Substitutions in a minibinder against a YfiR family protein

The target is a YfiR family protein from Campylobacterota, possibly just one domain of it.

Target sequence: MLKTILLVLLLLTSLNAYESEDKLKVVIIGKVAKYITYQNAKKSDYFIITVLKNPFETLFDDIYSDKTIKSKPVKINYINTIDALEFTHILYIPEVSSKDLSRILHKTQHSNILTISDARGFAQRGGVMQLYFVSQKLKIKINTYSAKLQEINIQPTLLRIADVVKGEK

Starting binder sequence: ESFDELLEDVFFGDGDDPEELIRIFEKLKRMRENSGSGDEDNEEIAEAIQLAEFELALFAAEAEEEEE

The predicted pose of the binder on its target:
């Protein structure tokens, strides 16, 4: 009985710890967006964020339901497979297998998309922007080669606070 | 100014005023130092501090860019 109660408590605390960082991740995605310029601006009435295999419950809707980014109302699209991807400014990619990540990044190359993830090694593996934590401090890592392939420009202001990866191995 | 109001300003505010953000950041740091072992409040305070630090770093980088 006591061991069963302890195991349930451990599961609950694990879920709580995971959720406590999610709000920060979702908010930061919108805040970094203002530092991104899309070189081949596509016509859209919305600033579109697409969330693949959404791990954030309702947070994107809760935070962005009445917000604007770059003077456009925000639209959140949820997809379960990358094959459902439509036009988007930002694509959030969760932790996936190495094979799936390679496929997603190859399919989205040259698409004018800011790819964002908190997956380990995301920026070095060809993603544009990685969110990560060091000693309870939020940091970002940016692959400028990947940004060039996407034909997006990242303002120097954001690069100054980021850990920059230049696309080498 | 209430704790809930500070958190709302950090998470949902536009963050356009660096002096106000510094004030909020310092208040949050004091709250964390004084809160003891309140785990739930400490986690939300820590998140708000991380967000405020990120935004303040952006403001500092913008100021450096203008000097250049």
């Amino acid at each position: 009985m006591l061991k069963t109660i302890l195991l349930v408590l451990l599961l609950l605390t694990s879920l709580n710890a995971y959720e406590s960082e999610d709000k920060l991740k979702v908010v930061i995605i919108g805040k970094v967006a203002k530092y991104i310029t899309y070189q081949n601006a596509k016509k859209s009435d919305y600033f579109i964020i697409t969330v693949l295999k959404n791990p954030f419950e309702t947070l994107f809707d809760d935070i962005y339901s009445d917000k604007t980014i770059k003077s456009k109302p925000v639209k959140i699209n949820y997809i379960n497979t990358i094959d459902a991807l439509e036009f988007t400014h930002i694509l959030y990619i969760p932790e996936v297998s190495s094979k799936d990540l390679s496929r997603i990044l190859h399919k989205t190359q040259h698409s004018n998309i800011l790819t964002i993830s908190d997956a380990r090694g995301f920026a070095q593996r060809g993603g544009v922007m990685q969110l990560y934590f060091v000693s309870q401090k939020l940091k970002i890592k940016i692959n400028t080669y990947s940004a060039k392939l996407q034909e997006i420009n990242i303002q120097p202001t954001l690069l100054r606070i980021a850990d920059v990866v230049k696309g080498e191995k | 100014e209430s704790f809930d109001e500070l958190l709302e300003d950090v998470f949902f505010g536009d963050g356009d005023d660096p002096e106000e953000l510094i004030r909020i950041f310092e208040k949050l740091k004091r709250m964390r130092e004084n809160s003891g072992s309140g785990d739930e409040d400490n986690e939300e305070i820590a998140e708000a501090i991380q967000l405020a630090e990120f935004e303040l770093a952006l403001f500092a980088a913008e100021a450096e860019e203008e000097e250049e």

All structures and binding effects described here are computed predictions, not measurements.

1. L51V/E65L is a predicted gain for binding. Both positions lie on the binder's third helix. Leu51 touches the target's Leu24, Val27 and Ile28, while the smaller valine reaches only Val27. At 65, leucine gives up glutamate's hydrogen bond to target Thr157 but lies against Pro156, Thr157 and Arg160. Covering that proline and the nonpolar parts of its neighbours plausibly pays for the lost bond, though the two substitutions aren't tested separately. This variant becomes the parent sequence.

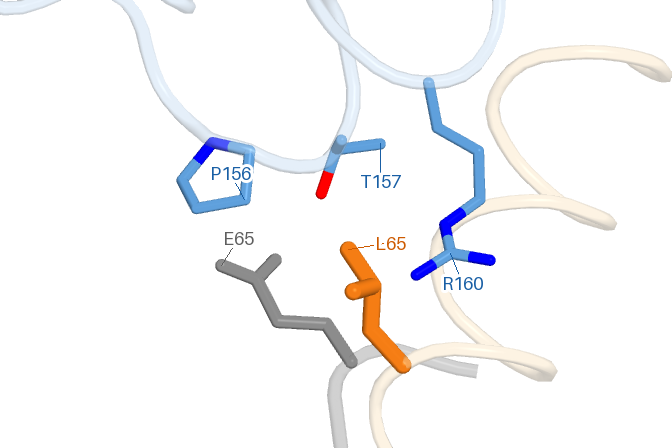
E65L beside target Pro156, Thr157 and Arg160, with the old side chain in gray, the new one in orange and target residues in blue. These views use one predicted model apiece and draw its polar contacts as dashes; some don't hold up in repeat predictions, and the text doesn't count them.

2. With E43L/A46K, predicted binding rises. Early in the third helix, Glu43 only grazes the target's Asn16, Ala17 and Ser20, whereas leucine settles against Ser20. Neither alanine nor lysine at 46 holds a steady contact. Meanwhile, binder residues 12 to 14 pick up backbone hydrogen bonds and a salt bridge with target Lys67, so the benefit may be partly indirect. Both substitutions join the parent sequence.

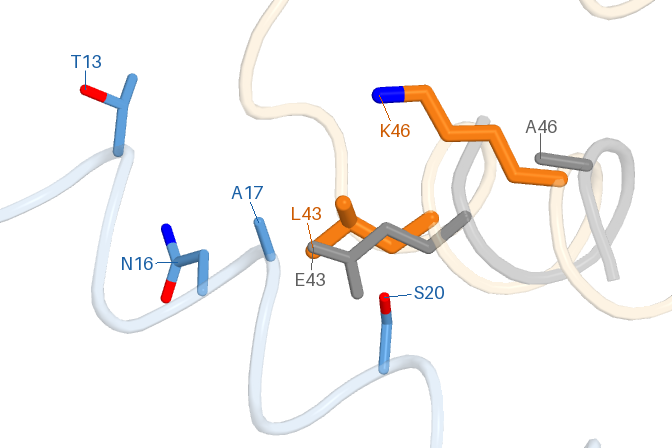
E43L and A46K near target Thr13, Asn16, Ala17 and Ser20.

3. Where E44N/E62D is made, modelled affinity slips. Glu44 forms a salt bridge with the target's Lys23, and neutral asparagine hardly reaches that lysine. Farther along the helix, Asp62 gains a hydrogen bond to target Thr157, which Glu62 only brushes. The missing charge pair is a likely cost, but the polar links to target Lys67 also disappear. The parent sequence stays.

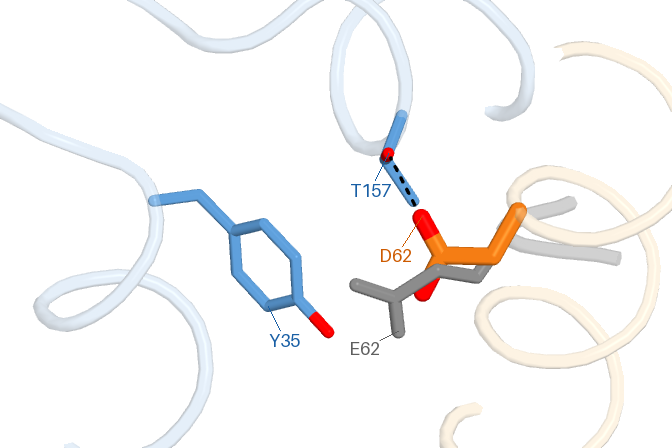
E62D with target Tyr35 and Thr157.

4. Given V10Q/F11Y, the model expects diminished binding. In the first helix, Tyr11 keeps phenylalanine's contact with target Lys23 and adds Val27, and both new residues hydrogen-bond through the backbone to target Lys31. Those bonds make no use of the new polar side chains, and the hydrogen bonds and salt bridge to target Lys67 are lost, which may outweigh them. Neither substitution is kept.

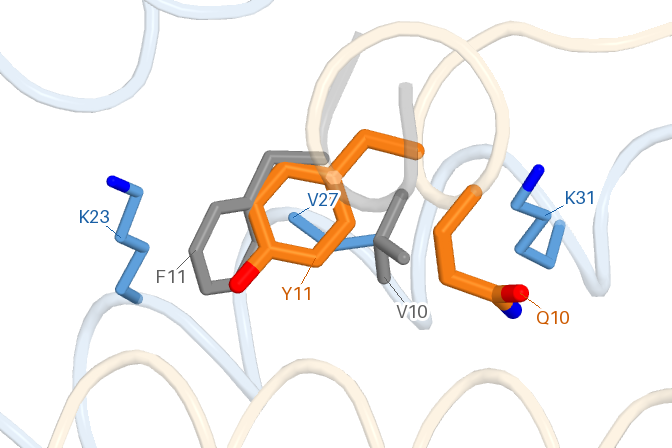
F11Y and V10Q with target Lys23, Val27 and Lys31.

5. For E68Y, the predicted verdict is an impaired binder. The terminal Glu68 pairs with the target's Arg160, while tyrosine finds no lasting contact. Binder Phe54 also loses touch with target Lys31. A bulky ring with nothing to rest on may suit this end poorly, and the broken salt bridge needn't be the whole explanation. Glu68 stays.

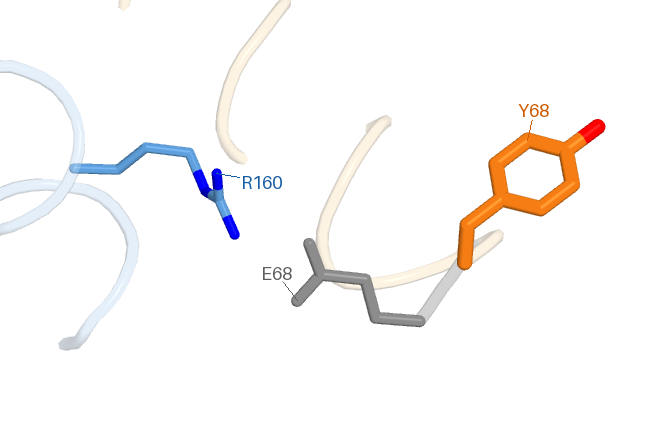
E68Y near target Arg160.

6. L58V/E68D is a predicted loss for binding. From the third helix, Leu58 reaches the target's Tyr35, Leu158 and Ile161, but valine keeps only Tyr35. It is shorter and a poorer helix former, so it probably underfills this hydrophobic patch. Asp68 retains the charge but no longer pairs with target Arg160, and the polar links to target Lys67 go too. The blame can't be divided, and the parent sequence is unchanged.

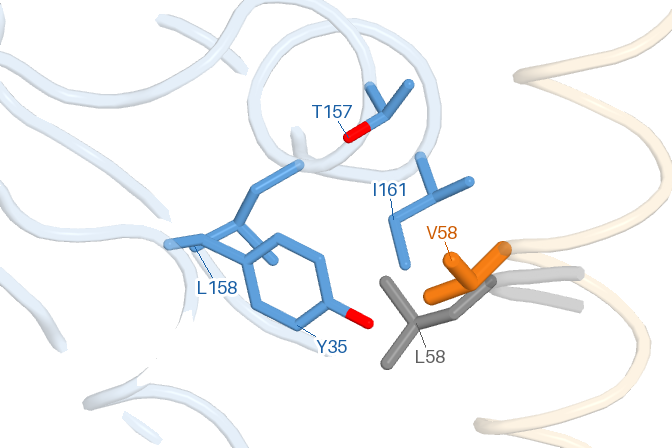
L58V with target Tyr35, Thr157, Leu158 and Ile161.

7. With Q50G, computed binding rises. Gln50 rests on target Leu24 and hydrogen-bonds to the backbone of Gln136 and Leu138, while glycine merely skims Leu24. Glycine also tends to destabilize helices, but its neighbours gain here: binder Lys46 forms a salt bridge with target Glu21, and binder Glu47 bonds to the backbone of Asp22. Removing the side chain perhaps lets the helix seat better, despite lost links to target Lys67 and Lys137. Gly50 enters the parent sequence.

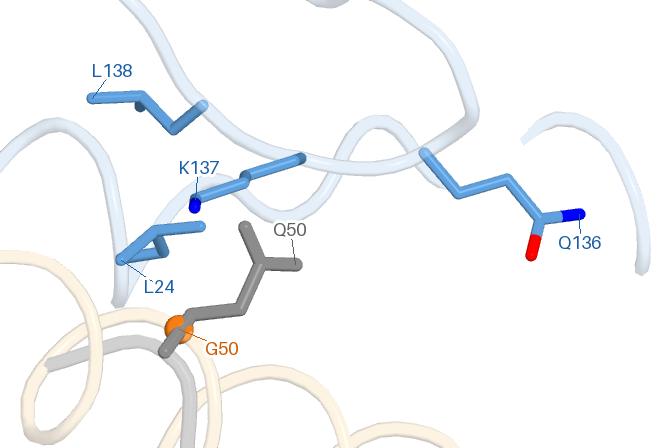
Q50G with target Leu24, Gln136, Lys137 and Leu138.

8. Where V10I/V51A/E64K is made, predicted affinity slips. In this parent sequence Val51 touches both Leu24 and Val27 of the target, and alanine scarcely reaches Leu24. Lys64 still lies against target Arg160, but puts a like charge where glutamate has a salt bridge. Either could outweigh the backbone hydrogen bond that Ile10 gains to target Lys31. All three are dropped.

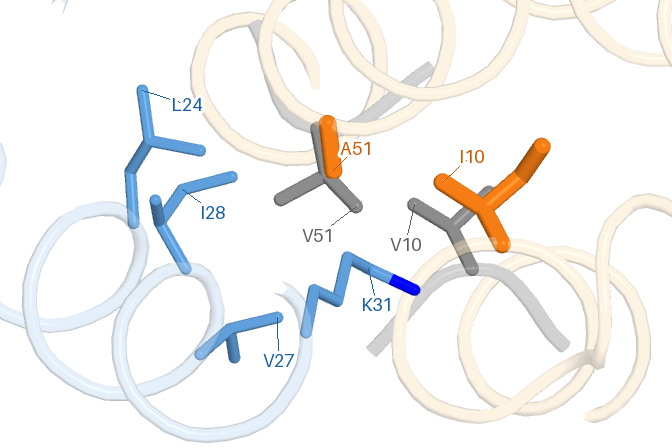
V51A and V10I with target Leu24, Val27, Ile28 and Lys31.

9. Given L65K, the model expects weaker binding. Leucine covers the target's Pro156, Thr157 and Arg160, and lysine holds on to none of them. With just one substitution, this is good evidence that position 65 matters. A flexible, positively charged side chain probably prefers solvent to a spot beside arginine. Leu65 remains.

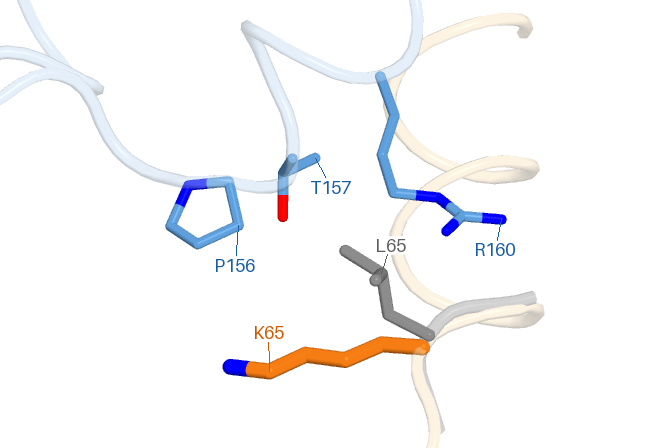
L65K with target Pro156, Thr157 and Arg160.

10. F54V/E68Q comes out as a roughly equivalent binder in the prediction. Phe54, midway along the third helix, spans the target's Ile28, Val32, Leu138, Ile140 and Ile161, whereas valine touches only Ile28. Gln68 loses the salt bridge to target Arg160. Binder Phe11 gains a contact with target Val27, but the contacts don't really explain why so much can go at no clear cost. The parent sequence is retained.

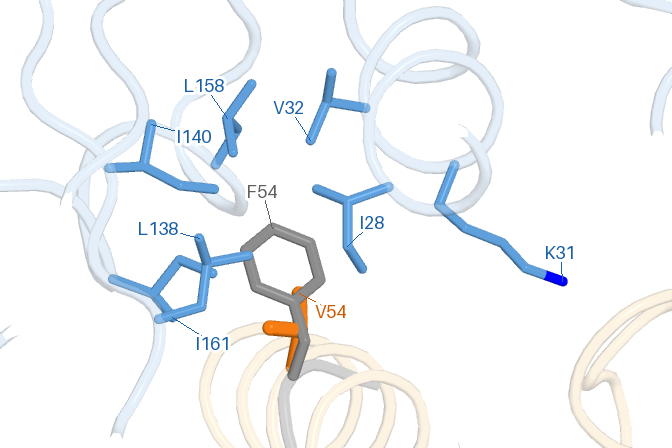
F54V with target Ile28, Val32, Leu138, Ile140 and Ile161.

11. D14S/K46E/L65M is a loss for predicted binding. Methionine at 65 touches the same three target residues as leucine, and loop residue Asp14 has only marginal contacts with target Lys31 and Lys34 for serine to lose. The clearest change is at 46, where reversing the charge breaks the salt bridge to target Glu21. That makes K46E the leading suspect, although it isn't isolated. None of these carries forward.

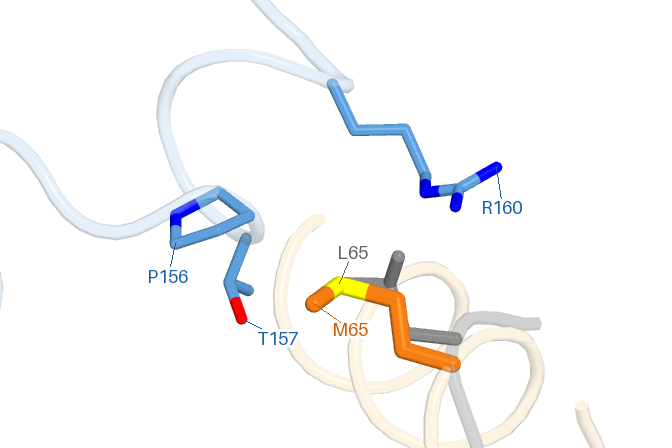
L65M with target Pro156, Thr157 and Arg160.

12. With F12H/S37Y/A57Q, modelled binding rises. In the first helix, His12 keeps phenylalanine's contact with target Ile63 but loses the backbone hydrogen bond to Lys67. Loop position 37 has no stable target contact as serine or tyrosine, and Gln57 only brushes target Lys137 and Ile161. Nearby, binder Glu53 regains a salt bridge with Lys137. That may help, but no single substitution can be credited. This variant becomes the parent sequence.

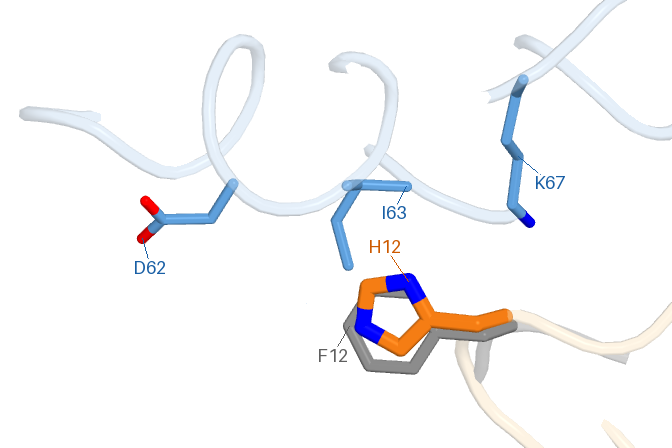
F12H with target Asp62, Ile63 and Lys67.

13. Where E8D is made, predicted affinity is essentially preserved. Neither acid at this first-helix position makes a steady contact with the target. Shortening the side chain while keeping its charge presumably leaves the interface undisturbed. The parent sequence keeps Glu8.

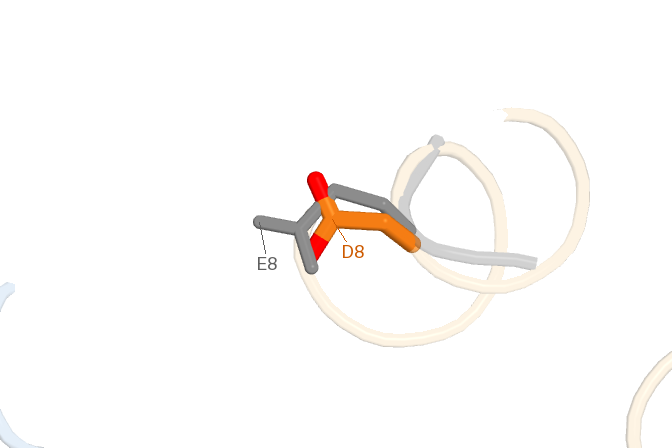
E8D, with no target residue close enough to be drawn.

14. Given E53W/L65Y, the model expects diminished binding. Trp53 still leans on the target's Lys137 but cannot replace glutamate's salt bridge. Tyr65 touches target Pro156 and Arg160 and loses Thr157, perhaps because a flat ring fits less snugly than branched leucine. Either aromatic could be responsible, and neither is adopted.

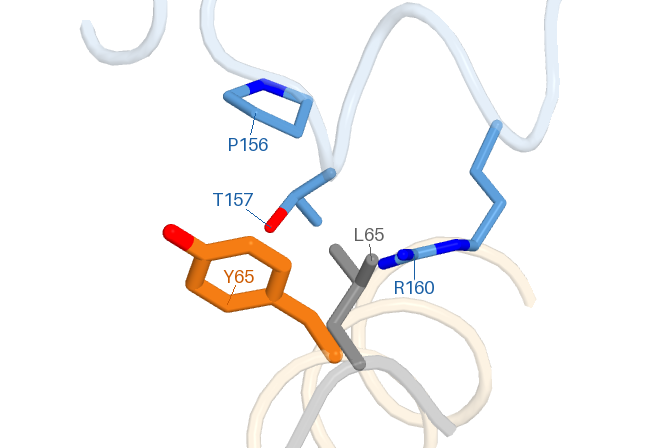
L65Y with target Pro156, Thr157 and Arg160.

15. The computed verdict on L28A/F54V is an impaired binder. Val54 again keeps only target Ile28 out of phenylalanine's broad hydrophobic contact. Binder position 28, in the second helix, has no steady target contact either way. Since F54V is tolerated in variant 10, it can't simply take the blame. L28A might weaken the binder's own helical packing, or the newer parent sequence might depend more on Phe54. Both original residues stay.

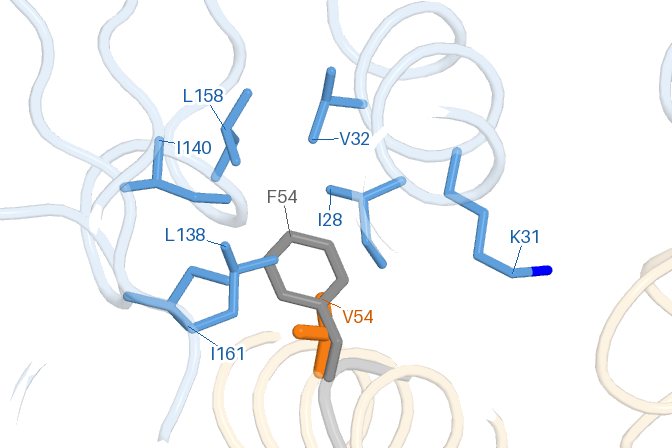
F54V amid target Ile28, Val32, Leu138, Ile140 and Ile161.

16. R32Q/E47V is predicted to be about binding-neutral. Second-helix Arg32 has only a fleeting contact with target Gln136 to lose. Glu47 hydrogen-bonds to the backbone of target Asp22, Lys23 and Leu24, whereas valine simply rests against Ser20, Lys23 and Leu24. Binder Lys46 also loses its pairing with target Glu21. New links from the first helix to target Lys31 and Lys67 may compensate. The parent sequence stands.

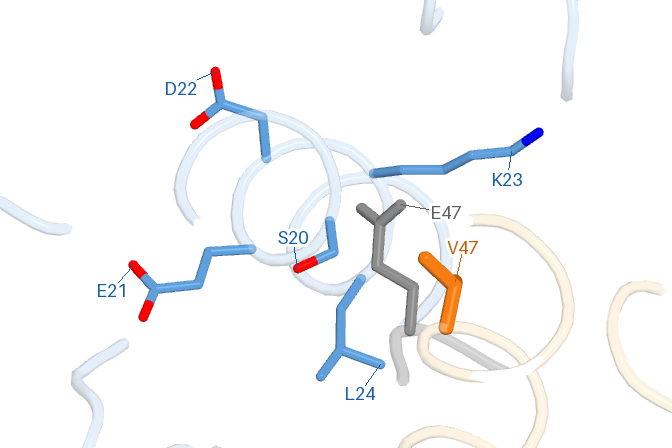
E47V with target residues Ser20 through Leu24.

17. With E68Q alone, predicted binding stays about level. Glutamine has nearly glutamate's shape but no charge, and only grazes target Arg160. The terminal salt bridge therefore looks dispensable, in agreement with variant 10, which suggests that the penalty for E68Y involves something besides lost charge. Glu68 is kept.

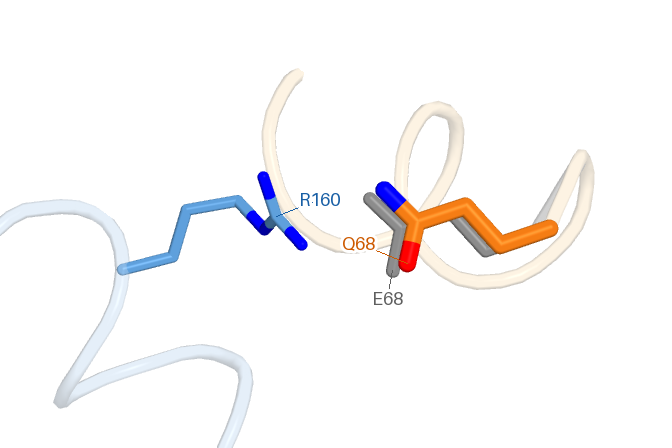
E68Q beside target Arg160.

18. Where G15I/E47V is made, modelled affinity is roughly preserved. Loop position 15 has no persistent target contact as glycine or isoleucine. Val47 repeats the trade seen in variant 16: the bonds to the target backbone and the Lys46 salt bridge go, while the first helix gains links to target Lys31 and Lys67. Seeing this with two different partners suggests that E47V drives the rearrangement. Neither substitution is taken up.

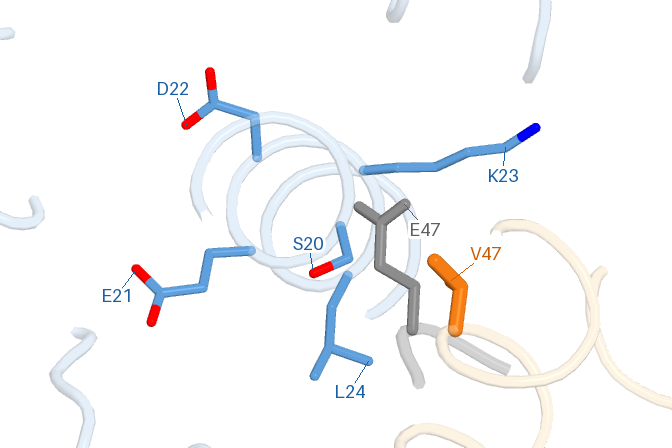
E47V alongside target Ser20, Glu21, Asp22, Lys23 and Leu24.

The best design overall is variant 12, which carries F12H/S37Y/E43L/A46K/Q50G/L51V/A57Q/E65L. It is predicted to bind far better than the starting design, and its modelled interface is confident.

Final binder sequence: ESFDELLEDVFHGDGDDPEELIRIFEKLKRMRENSGYGDEDNLEIKEAIGVAEFELQLFAAEAELEEE

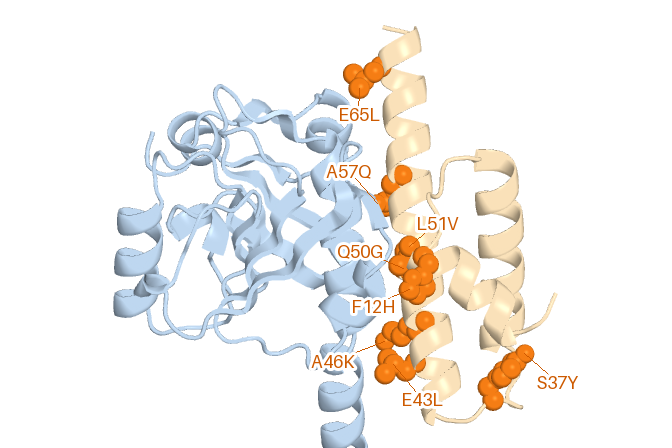
The whole final complex, with the target in pale blue, the binder in pale orange and side chains that differ from the start as orange spheres.

For this target, the predictions favor a binder whose third helix lays nonpolar side chains along the surface: valine at 51 on target Leu24 and Val27, leucine at 58 on Tyr35, Leu158 and Ile161, and leucine at 65 on Pro156, Thr157 and Arg160. Phenylalanine at 54 fills the patch around target Ile28, though the evidence that it is required is mixed. At 50, glycine is favored over glutamine even at the price of hydrogen bonds. Binder residues 11 to 13 add a secondary contact with target Lys23, Ile63 and Lys31.

Around that strip, the predictions favor complementary charges: acids at binder positions 44, 53, 55 and 64 facing target Lys23, Lys137, Lys31 and Arg160 respectively, and lysine at 46 facing Glu21. There is some freedom for aspartate at 8, valine at 47 and glutamine at 68. The clearest things to avoid are lysine at 65 and tyrosine at 68, each unfavorable alone. Shrinking Val51 or Leu58, removing or reversing the charges at 44, 46, 53 or 64, and putting tyrosine at 65 also look risky, but that evidence comes only from combined substitutions.